Student: What are the two sequences?

Tutor: The target is a putative carbohydrate esterase 4 from unclassified Caudoviricetes, possibly just one domain: MKDGAFNNSVQAEIEAAKLRELYDRLDDEVTPYEMEVKRVAKCIRLVTISCDESNKDYFSTLLYGYKS

The starting binder is a nanobody, numbered sequentially along its chain: DVQLVESGGGLVQPGGSLRLSCAASGRVTRGTIFGWFRQAPGKEREFVVAIWPRIRYTDAVSLEGRFTISRDNAKNTVYLQINSLRPEDTAVYYCASANGRLVDNPYDEDEYDYWGQGTLVTVSS

In silico complex, binder last:
């Protein structure tokens, strides 16, 4: 499987201060995903989680819990 | 201890592409983050990109999508693909790593414990 093979993604702007909580939540996550963290401002990160379509609602709910 | 050795630098023409390699040895773990930084003459060293197992770290302010990081776990090697090379990309490129803990600010060079010697990329003008 090539990198970036997932067919769905969810995004949220998240304060940098909240990222540690998000990483800790995902540390033992068994559901397959890939993640990009883009610095768009000093304290704001654009977080993208890529996943299979069947897992989109799961990761959307998870990620929006950290939304700024 | 982690040892990092960069290679692949050289003299290239504007508009070209180059792939840098960073061979890692020693105590590399699942939690090891790798980053690429660069330092142009007379400038401070700056963040380029970084990678952790499921996370890629990028920066909208300093990048135009021309820099791509990848990791080959079987070879313990990290790559930096540089496309559409410009004279301002002339710099020494450094590979860096941090072990054993979550890195809160991968954009800050002070968060990285181990550094390679650097490989020089010169883009002719």
């Amino acid at each position: 499987m090539k990198d970036g093979a997932f067919n769905n993604s969810v995004q949220a702007e998240i304060e940098a201060a909240k990222l540690r909580e998000l990483y800790d939540r995902l540390d033992d996550e068994v559901t397959p995903y890939e993640m990009e963290v883009k610095r768009v401002a000093k304290c704001i990160r654009l977080v993208t989680i890529s996943c299979d379509e069947s897992n989109k609602d799961y990761f959307s709910t998870l990620l929006y819990g950290y939304k700024s | 201890d982690v040892q990092l050795v960069e290679s692949g630098g050289g003299l290239v023409q504007p508009g070209g592409s180059l792939r840098l390699s960073c061979a890692a040895s020693g105590r590399v773990t699942r939690g090891t983050i790798f980053g690429w930084f660069r330092q142009a003459p007379g400038k401070e060293r700056e963040f380029v990109v970084a990678i952790w197992p499921r996370i890629r770290y990028t920066d909208a302010v300093s990048l135009e999508g021309r820099f791509t990081i990848s990791r080959d776990n079987a070879k313990n090697t990290v790559y930096l693909q540089i496309n559409s090379l410009r004279p301002e990309d002339t710099a020494v490129y450094y590979c860096a790593s941090a072990n054993g803990r979550l890195v809160d600010n991968p954009y800050d060079e002070d968060e990285y414990d181990y550094w390679g010697q650097g490989t020089l990329v010169t883009v002719s003008s």

Student: Where do they meet?

Tutor: The site spans the target's helical residues Arg20, Tyr23 and Asp27, its Met35 to Val40 strand, and Arg45. The nanobody's CDR2 pairs backbone to backbone with that strand, with CDR3 alongside. All structures and binding effects here are model predictions, and experiments might disagree.

Student: What happens with binder mutations Arg54 to Lys and Tyr107 to Thr?

Tutor: Arg54, in CDR2, hydrogen-bonds to the backbones of target Glu29 and Met35 and rests against Tyr33. Tyr107, in CDR3, bonds to the backbones of target Val37 and Arg39 and lies against Arg39 and Arg45. Predicted binding is far weaker, with no reliable placement of the nanobody. Either loss could be responsible.

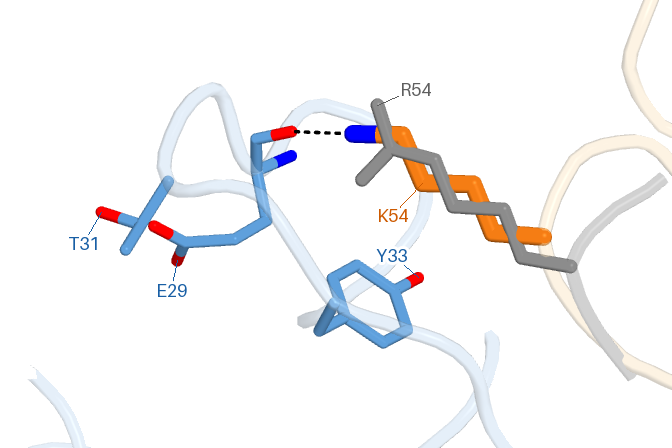
Arg54 to Lys near target Glu29, Thr31 and Tyr33, with the old side chain gray, the new orange and the target blue. In every panel, a dashed line is a polar contact in that particular model; the text follows the consensus of the predictions, so the two can differ.

Student: And Pro53 to Lys?

Tutor: This CDR2 proline has no consistent target contact. The predicted effect is strongly positive, and the mutant becomes the working design. Lys53 forms a salt bridge with target Asp27, while binder Trp52 gains contact with Tyr23. Pairing opposite charges probably anchors the loop to the helix.

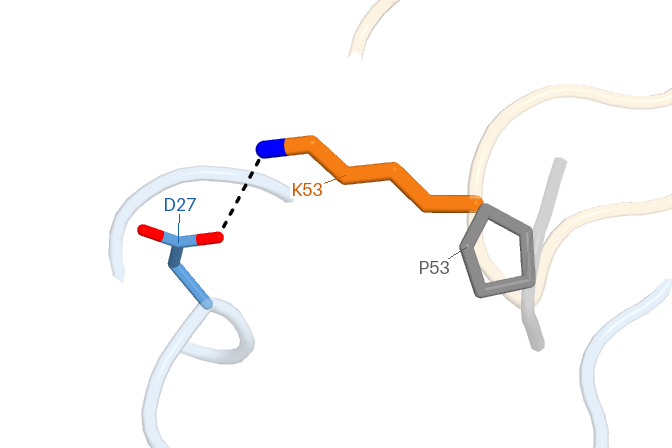
Pro53 to Lys beside target Asp27.

Student: What about Asp104 to Val?

Tutor: In the working design, this CDR3 residue bonds to target Arg45 through its backbone. Predicted binding is essentially unchanged, so Asp stays. Valine touches target Ala16 instead, perhaps an even trade.

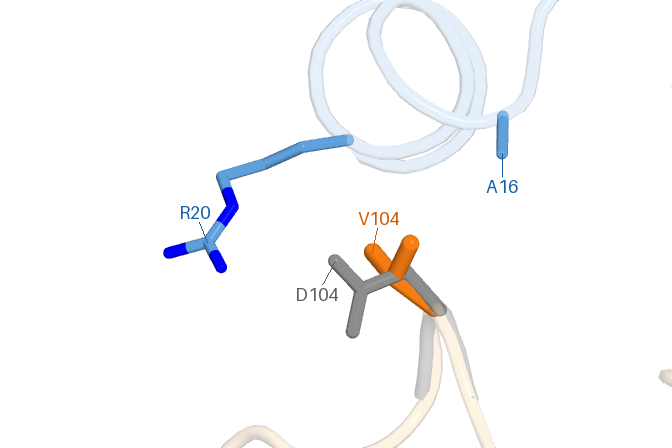
Asp104 to Val near target Ala16 and Arg20.

Student: Ile55 to Trp, Thr58 to Glu and Arg101 to His?

Tutor: Ile55 nestles against target Tyr23, Met35 and Val37. Thr58 pairs with the strand and hydrogen-bonds to Glu36, while CDR3's Arg101 sits near the like-charged target Arg20. Predicted binding is weaker. Trp55 reaches target Leu22, Leu26 and Tyr33, and His101 bonds to Arg20, but Glu58 puts negative charge beside Glu36. That repulsion may outweigh the gains, and binder Tyr57 also loses its bond to Tyr23.

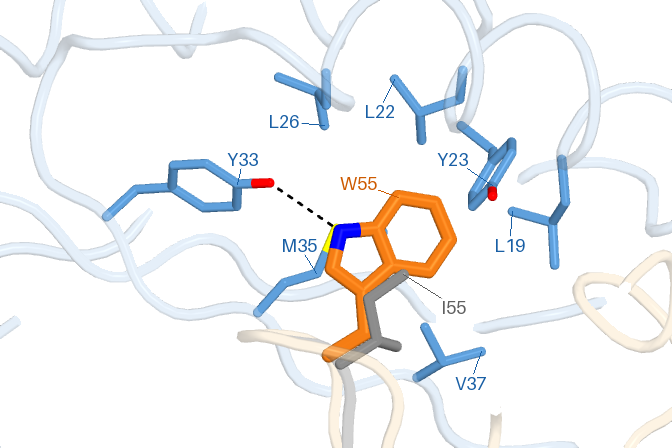
Ile55 to Trp among target Leu22, Tyr23, Leu26, Tyr33, Met35 and Val37.

Student: How about Arg30 to Gly, Tyr57 to Val and Tyr107 to Phe?

Tutor: Arg30, in CDR1, grazes target Asp27. Tyr57 bonds to Tyr23 and leans on Val37, and Tyr107 grips the strand. The predicted effect is negative. Gly30 makes no lasting contact, Val57 only brushes Val37, and Phe107, lacking a hydroxyl, keeps just its contact with Arg39. Lost packing and hydrogen bonds probably both matter.

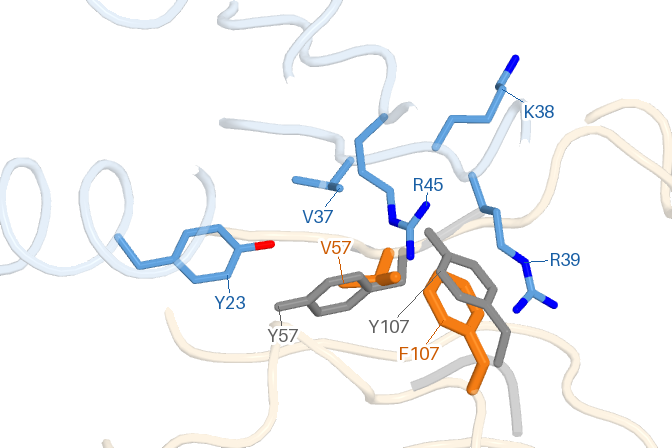
Tyr107 to Phe and Tyr57 to Val near target Tyr23, Val37, Arg39 and Arg45.

Student: Arg54 to Lys with Tyr107 to Ile?

Tutor: Arg54 contacts target Glu29 and Tyr33, and Tyr107 holds Val37, Arg39 and Arg45. Binding is predicted to be much weaker, and no dependable complex emerges. The same two positions change as before, so their effects remain entangled.

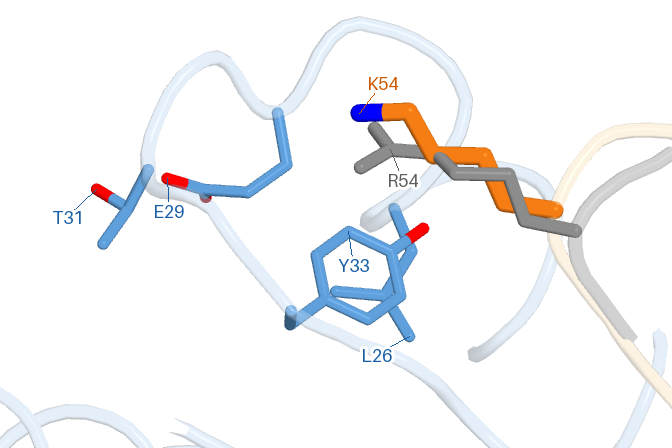
Arg54 to Lys near target Leu26, Glu29, Thr31 and Tyr33.

Student: What do Tyr57 to Phe and Glu111 to Gln do?

Tutor: Tyr57 bonds to target Tyr23 and touches Val37, while Glu111, in CDR3, has no steady partner. Predicted binding is stronger, and both mutations enter the working design. Phe57 lies against Tyr23 and Val37, suggesting that this patch suits a nonpolar ring. Gln111 makes no contact, though removing its charge could contribute.

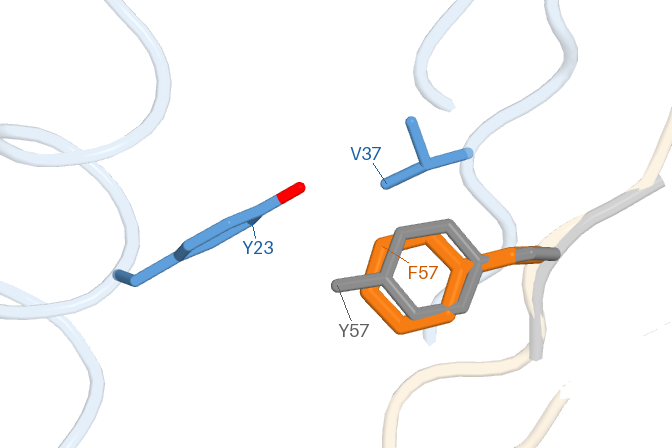
Tyr57 to Phe beside target Tyr23 and Val37.

Student: And Phe57 to Thr with Tyr107 to Gly?

Tutor: These rings cover target Tyr23 and Val37, and Arg39 and Arg45, respectively. The predicted effect is strongly negative, with no trustworthy binding position. Small residues presumably cannot replace so much buried surface.

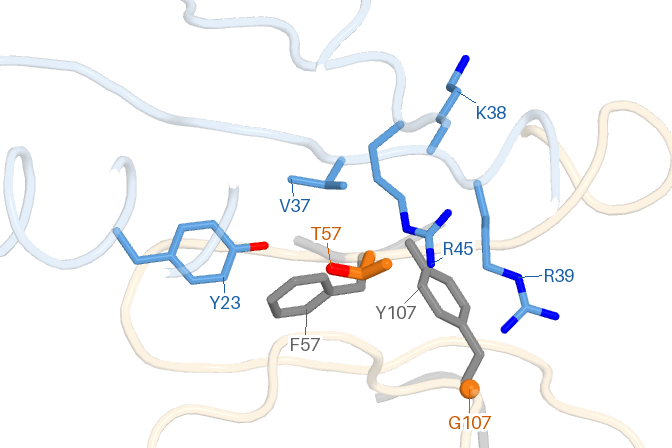
Tyr107 to Gly and Phe57 to Thr near target Tyr23, Val37, Arg39 and Arg45.

Student: Gly31 to Asp, Arg54 to Gly and Leu102 to Ala?

Tutor: Gly31, in CDR1, has no regular contact. Arg54 bonds to the backbones of target Glu29, Tyr33 and Met35, and CDR3's Leu102 touches Tyr23. Predicted binding is stronger, so all three join the working design. Asp31 and Ala102 have no steady partners, and Gly54 merely skims Met35. Binder Gly100 gains a backbone bond to target Arg20, and Arg101 eases away from that like charge. The loops may settle better, but the contacts single out no mutation.

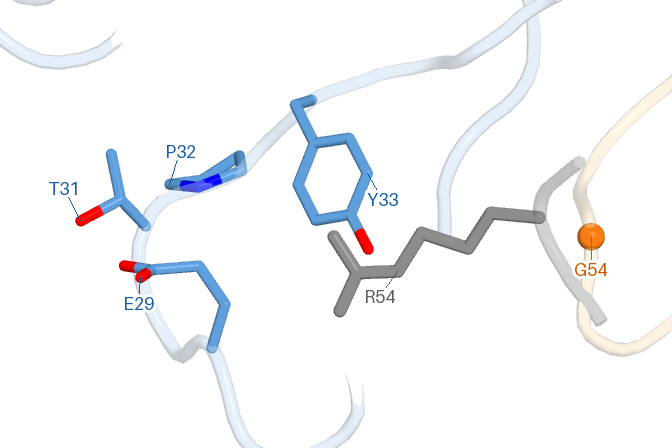
Arg54 to Gly near target Glu29, Thr31, Pro32 and Tyr33.

Student: What about Arg30 to Ser, Phe57 to Thr and Tyr107 to Phe?

Tutor: Arg30 now forms a salt bridge with target Asp27, Phe57 covers Tyr23 and Val37, and Tyr107 bonds to Val37's backbone. This mutant is predicted to bind far more weakly. Ser30 loses the bridge, Thr57 loses Tyr23, and Phe107 keeps its packing but not its bond. Binder Asp104 also loses a bridge to Arg20. Arg101 finds target Asp24 and Asp27, apparently without compensating.

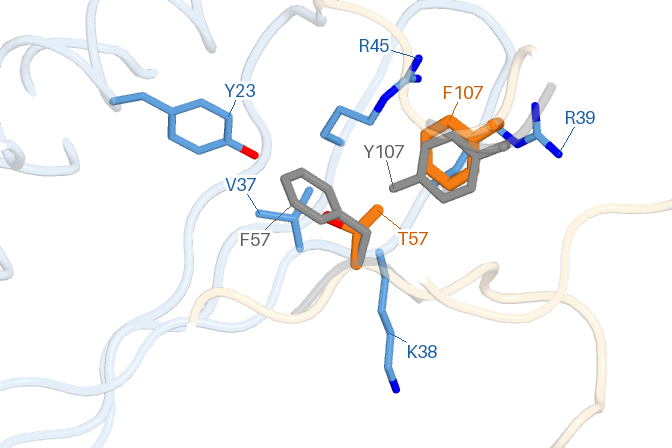
Tyr107 to Phe and Phe57 to Thr near target Tyr23, Val37, Arg39 and Arg45.

Student: And Arg30 to Glu alone?

Tutor: Arg30 pairs with target Asp27. The predicted effect is about neutral, and Arg stays. Glu30 has no stable contact, so that bridge seems dispensable, perhaps because binder Lys53 already engages Asp27.

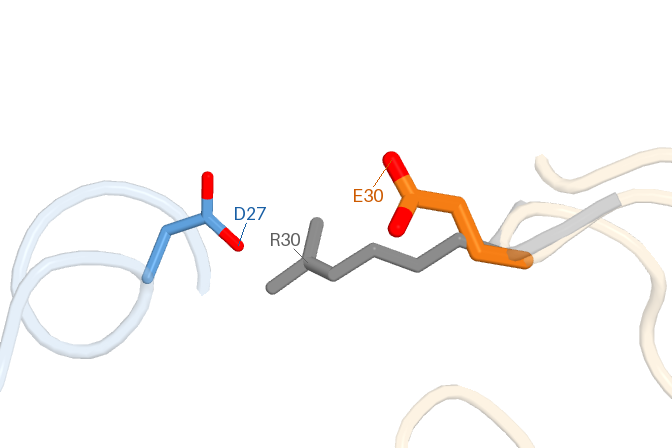
Arg30 to Glu near target Asp27.

Student: Gly54 to Ala with Phe57 to Gln?

Tutor: Gly54 skims target Met35, and Phe57 rests on Tyr23 and Val37. Predicted binding comes out weaker. Ala54 still just grazes Met35, while Gln57 swaps the ring's packing for a hydrogen bond to Tyr23, probably a poor exchange on this hydrophobic patch.

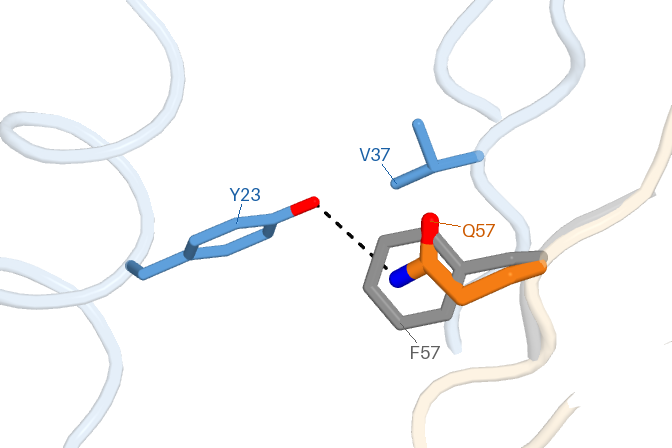
Phe57 to Gln beside target Tyr23 and Val37.

Student: How do Arg56 to Ala, Phe57 to Tyr and Asp104 to Leu fare?

Tutor: Arg56 pairs through its backbone with target Met35 and Val37, Phe57 covers the hydrophobic patch, and Asp104 bridges to Arg20. Their predicted effect is strongly negative. Ala56 keeps the pairing and Tyr57 the packing, but Leu104 scarcely reaches Arg20, and binder Gly100 loses its bond there. Releasing Arg20 may contribute, yet valine at 104 was tolerated earlier, so the contacts don't fully explain the drop.

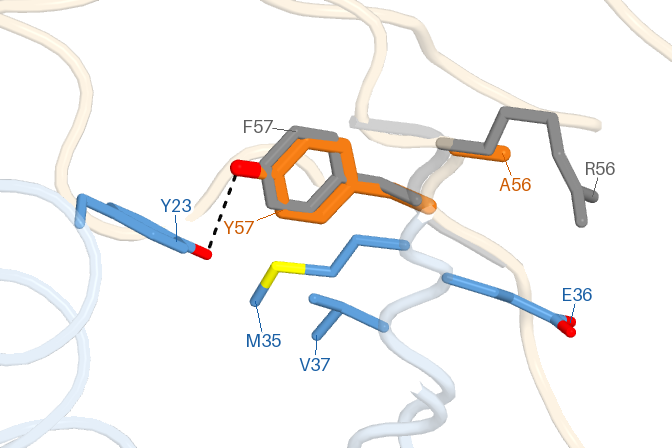
Arg56 to Ala and Phe57 to Tyr near target Tyr23, Met35, Glu36 and Val37.

Student: Gly54 to Glu, Arg101 to Lys and Tyr107 to Leu?

Tutor: Gly54 and Arg101 lightly touch target Met35 and Arg20, respectively, while Tyr107 holds Val37, Arg39 and Arg45. Predicted binding is weaker. Glu54 gains contact with Tyr33 and Lys101 bridges to Asp27, which binder Arg30 releases. Leu107 retains only Arg39, plausibly the main cost.

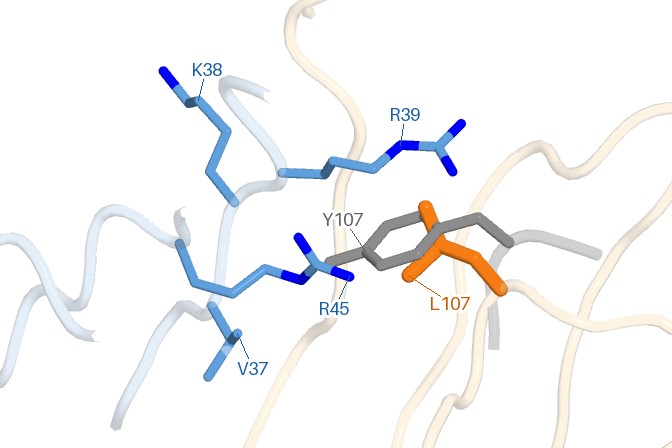
Tyr107 to Leu near target Val37, Lys38, Arg39 and Arg45.

Student: Asp104 to Glu with Tyr107 to Lys?

Tutor: Asp104 pairs with target Arg20, and Tyr107 lies against Arg39 and Arg45. Predicted binding is much weaker, leaving the nanobody's position uncertain. Lysine would replace a ring with positive charge beside two arginines, a likelier problem than the lengthened acid.

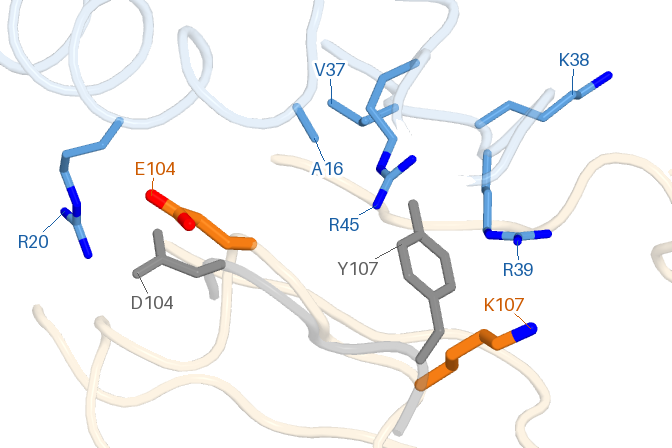
Tyr107 to Lys and Asp104 to Glu near target Arg20, Val37, Arg39 and Arg45.

Student: And Asp59 to Glu with Arg101 to Lys?

Tutor: Asp59, in CDR2, forms a salt bridge with target Arg39, and Arg101 brushes Arg20. Predicted binding hardly moves, so neither is adopted. Both replacements preserve charge and contacts, which probably explains it.

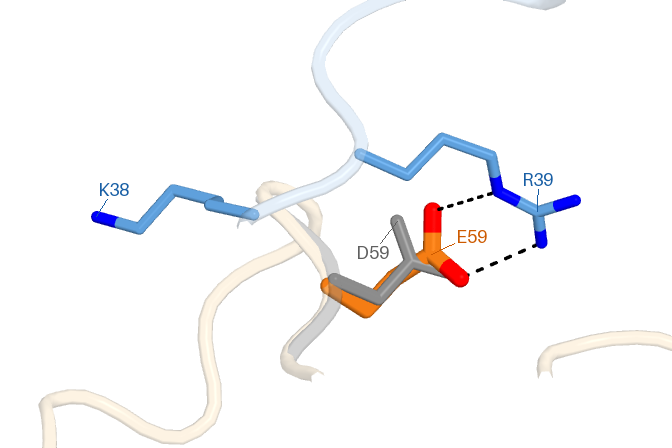
Asp59 to Glu beside target Lys38 and Arg39.

Student: Which design comes out best overall?

Tutor: The one carrying Gly31 to Asp, Pro53 to Lys, Arg54 to Gly, Tyr57 to Phe, Leu102 to Ala and Glu111 to Gln. Its interface is confidently modelled, and its predicted binding is far stronger than the starting binder's: DVQLVESGGGLVQPGGSLRLSCAASGRVTRDTIFGWFRQAPGKEREFVVAIWKGIRFTDAVSLEGRFTISRDNAKNTVYLQINSLRPEDTAVYYCASANGRAVDNPYDEDQYDYWGQGTLVTVSS

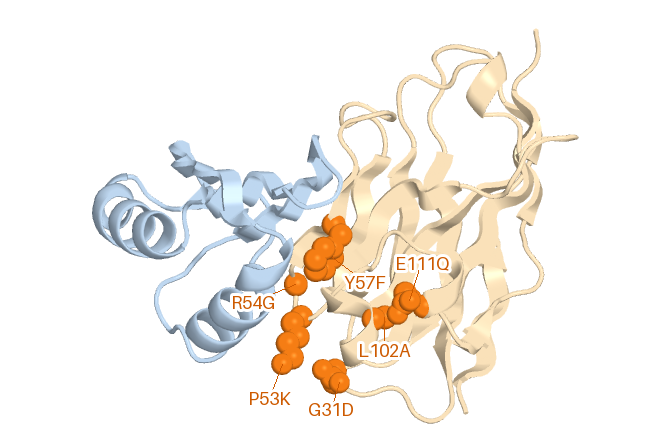
The whole final complex, with the target pale blue, the binder pale orange and the changed side chains as orange spheres.

Student: So what does this target want from a binder?

Tutor: The predictions favor backbone pairing from binder positions 56, 58 and 60 to the target strand, and hydrophobic Trp52, Ile55, Phe57 and Val103 around target Tyr23. They favor lysine at 53 facing Asp27, the clearest single gain, and accept either acid at 59 facing Arg39. Asp104 complements Arg20, though its necessity is uncertain, and position 54 needs no long side chain. Tyr107 offers a ring for the target's arginines and a hydroxyl for its backbone. Every mutant replacing it has weaker predicted binding, although none changes it alone. The predictions also argue against small or polar replacements for Phe57 and, more tentatively, negative charge beside target Glu36.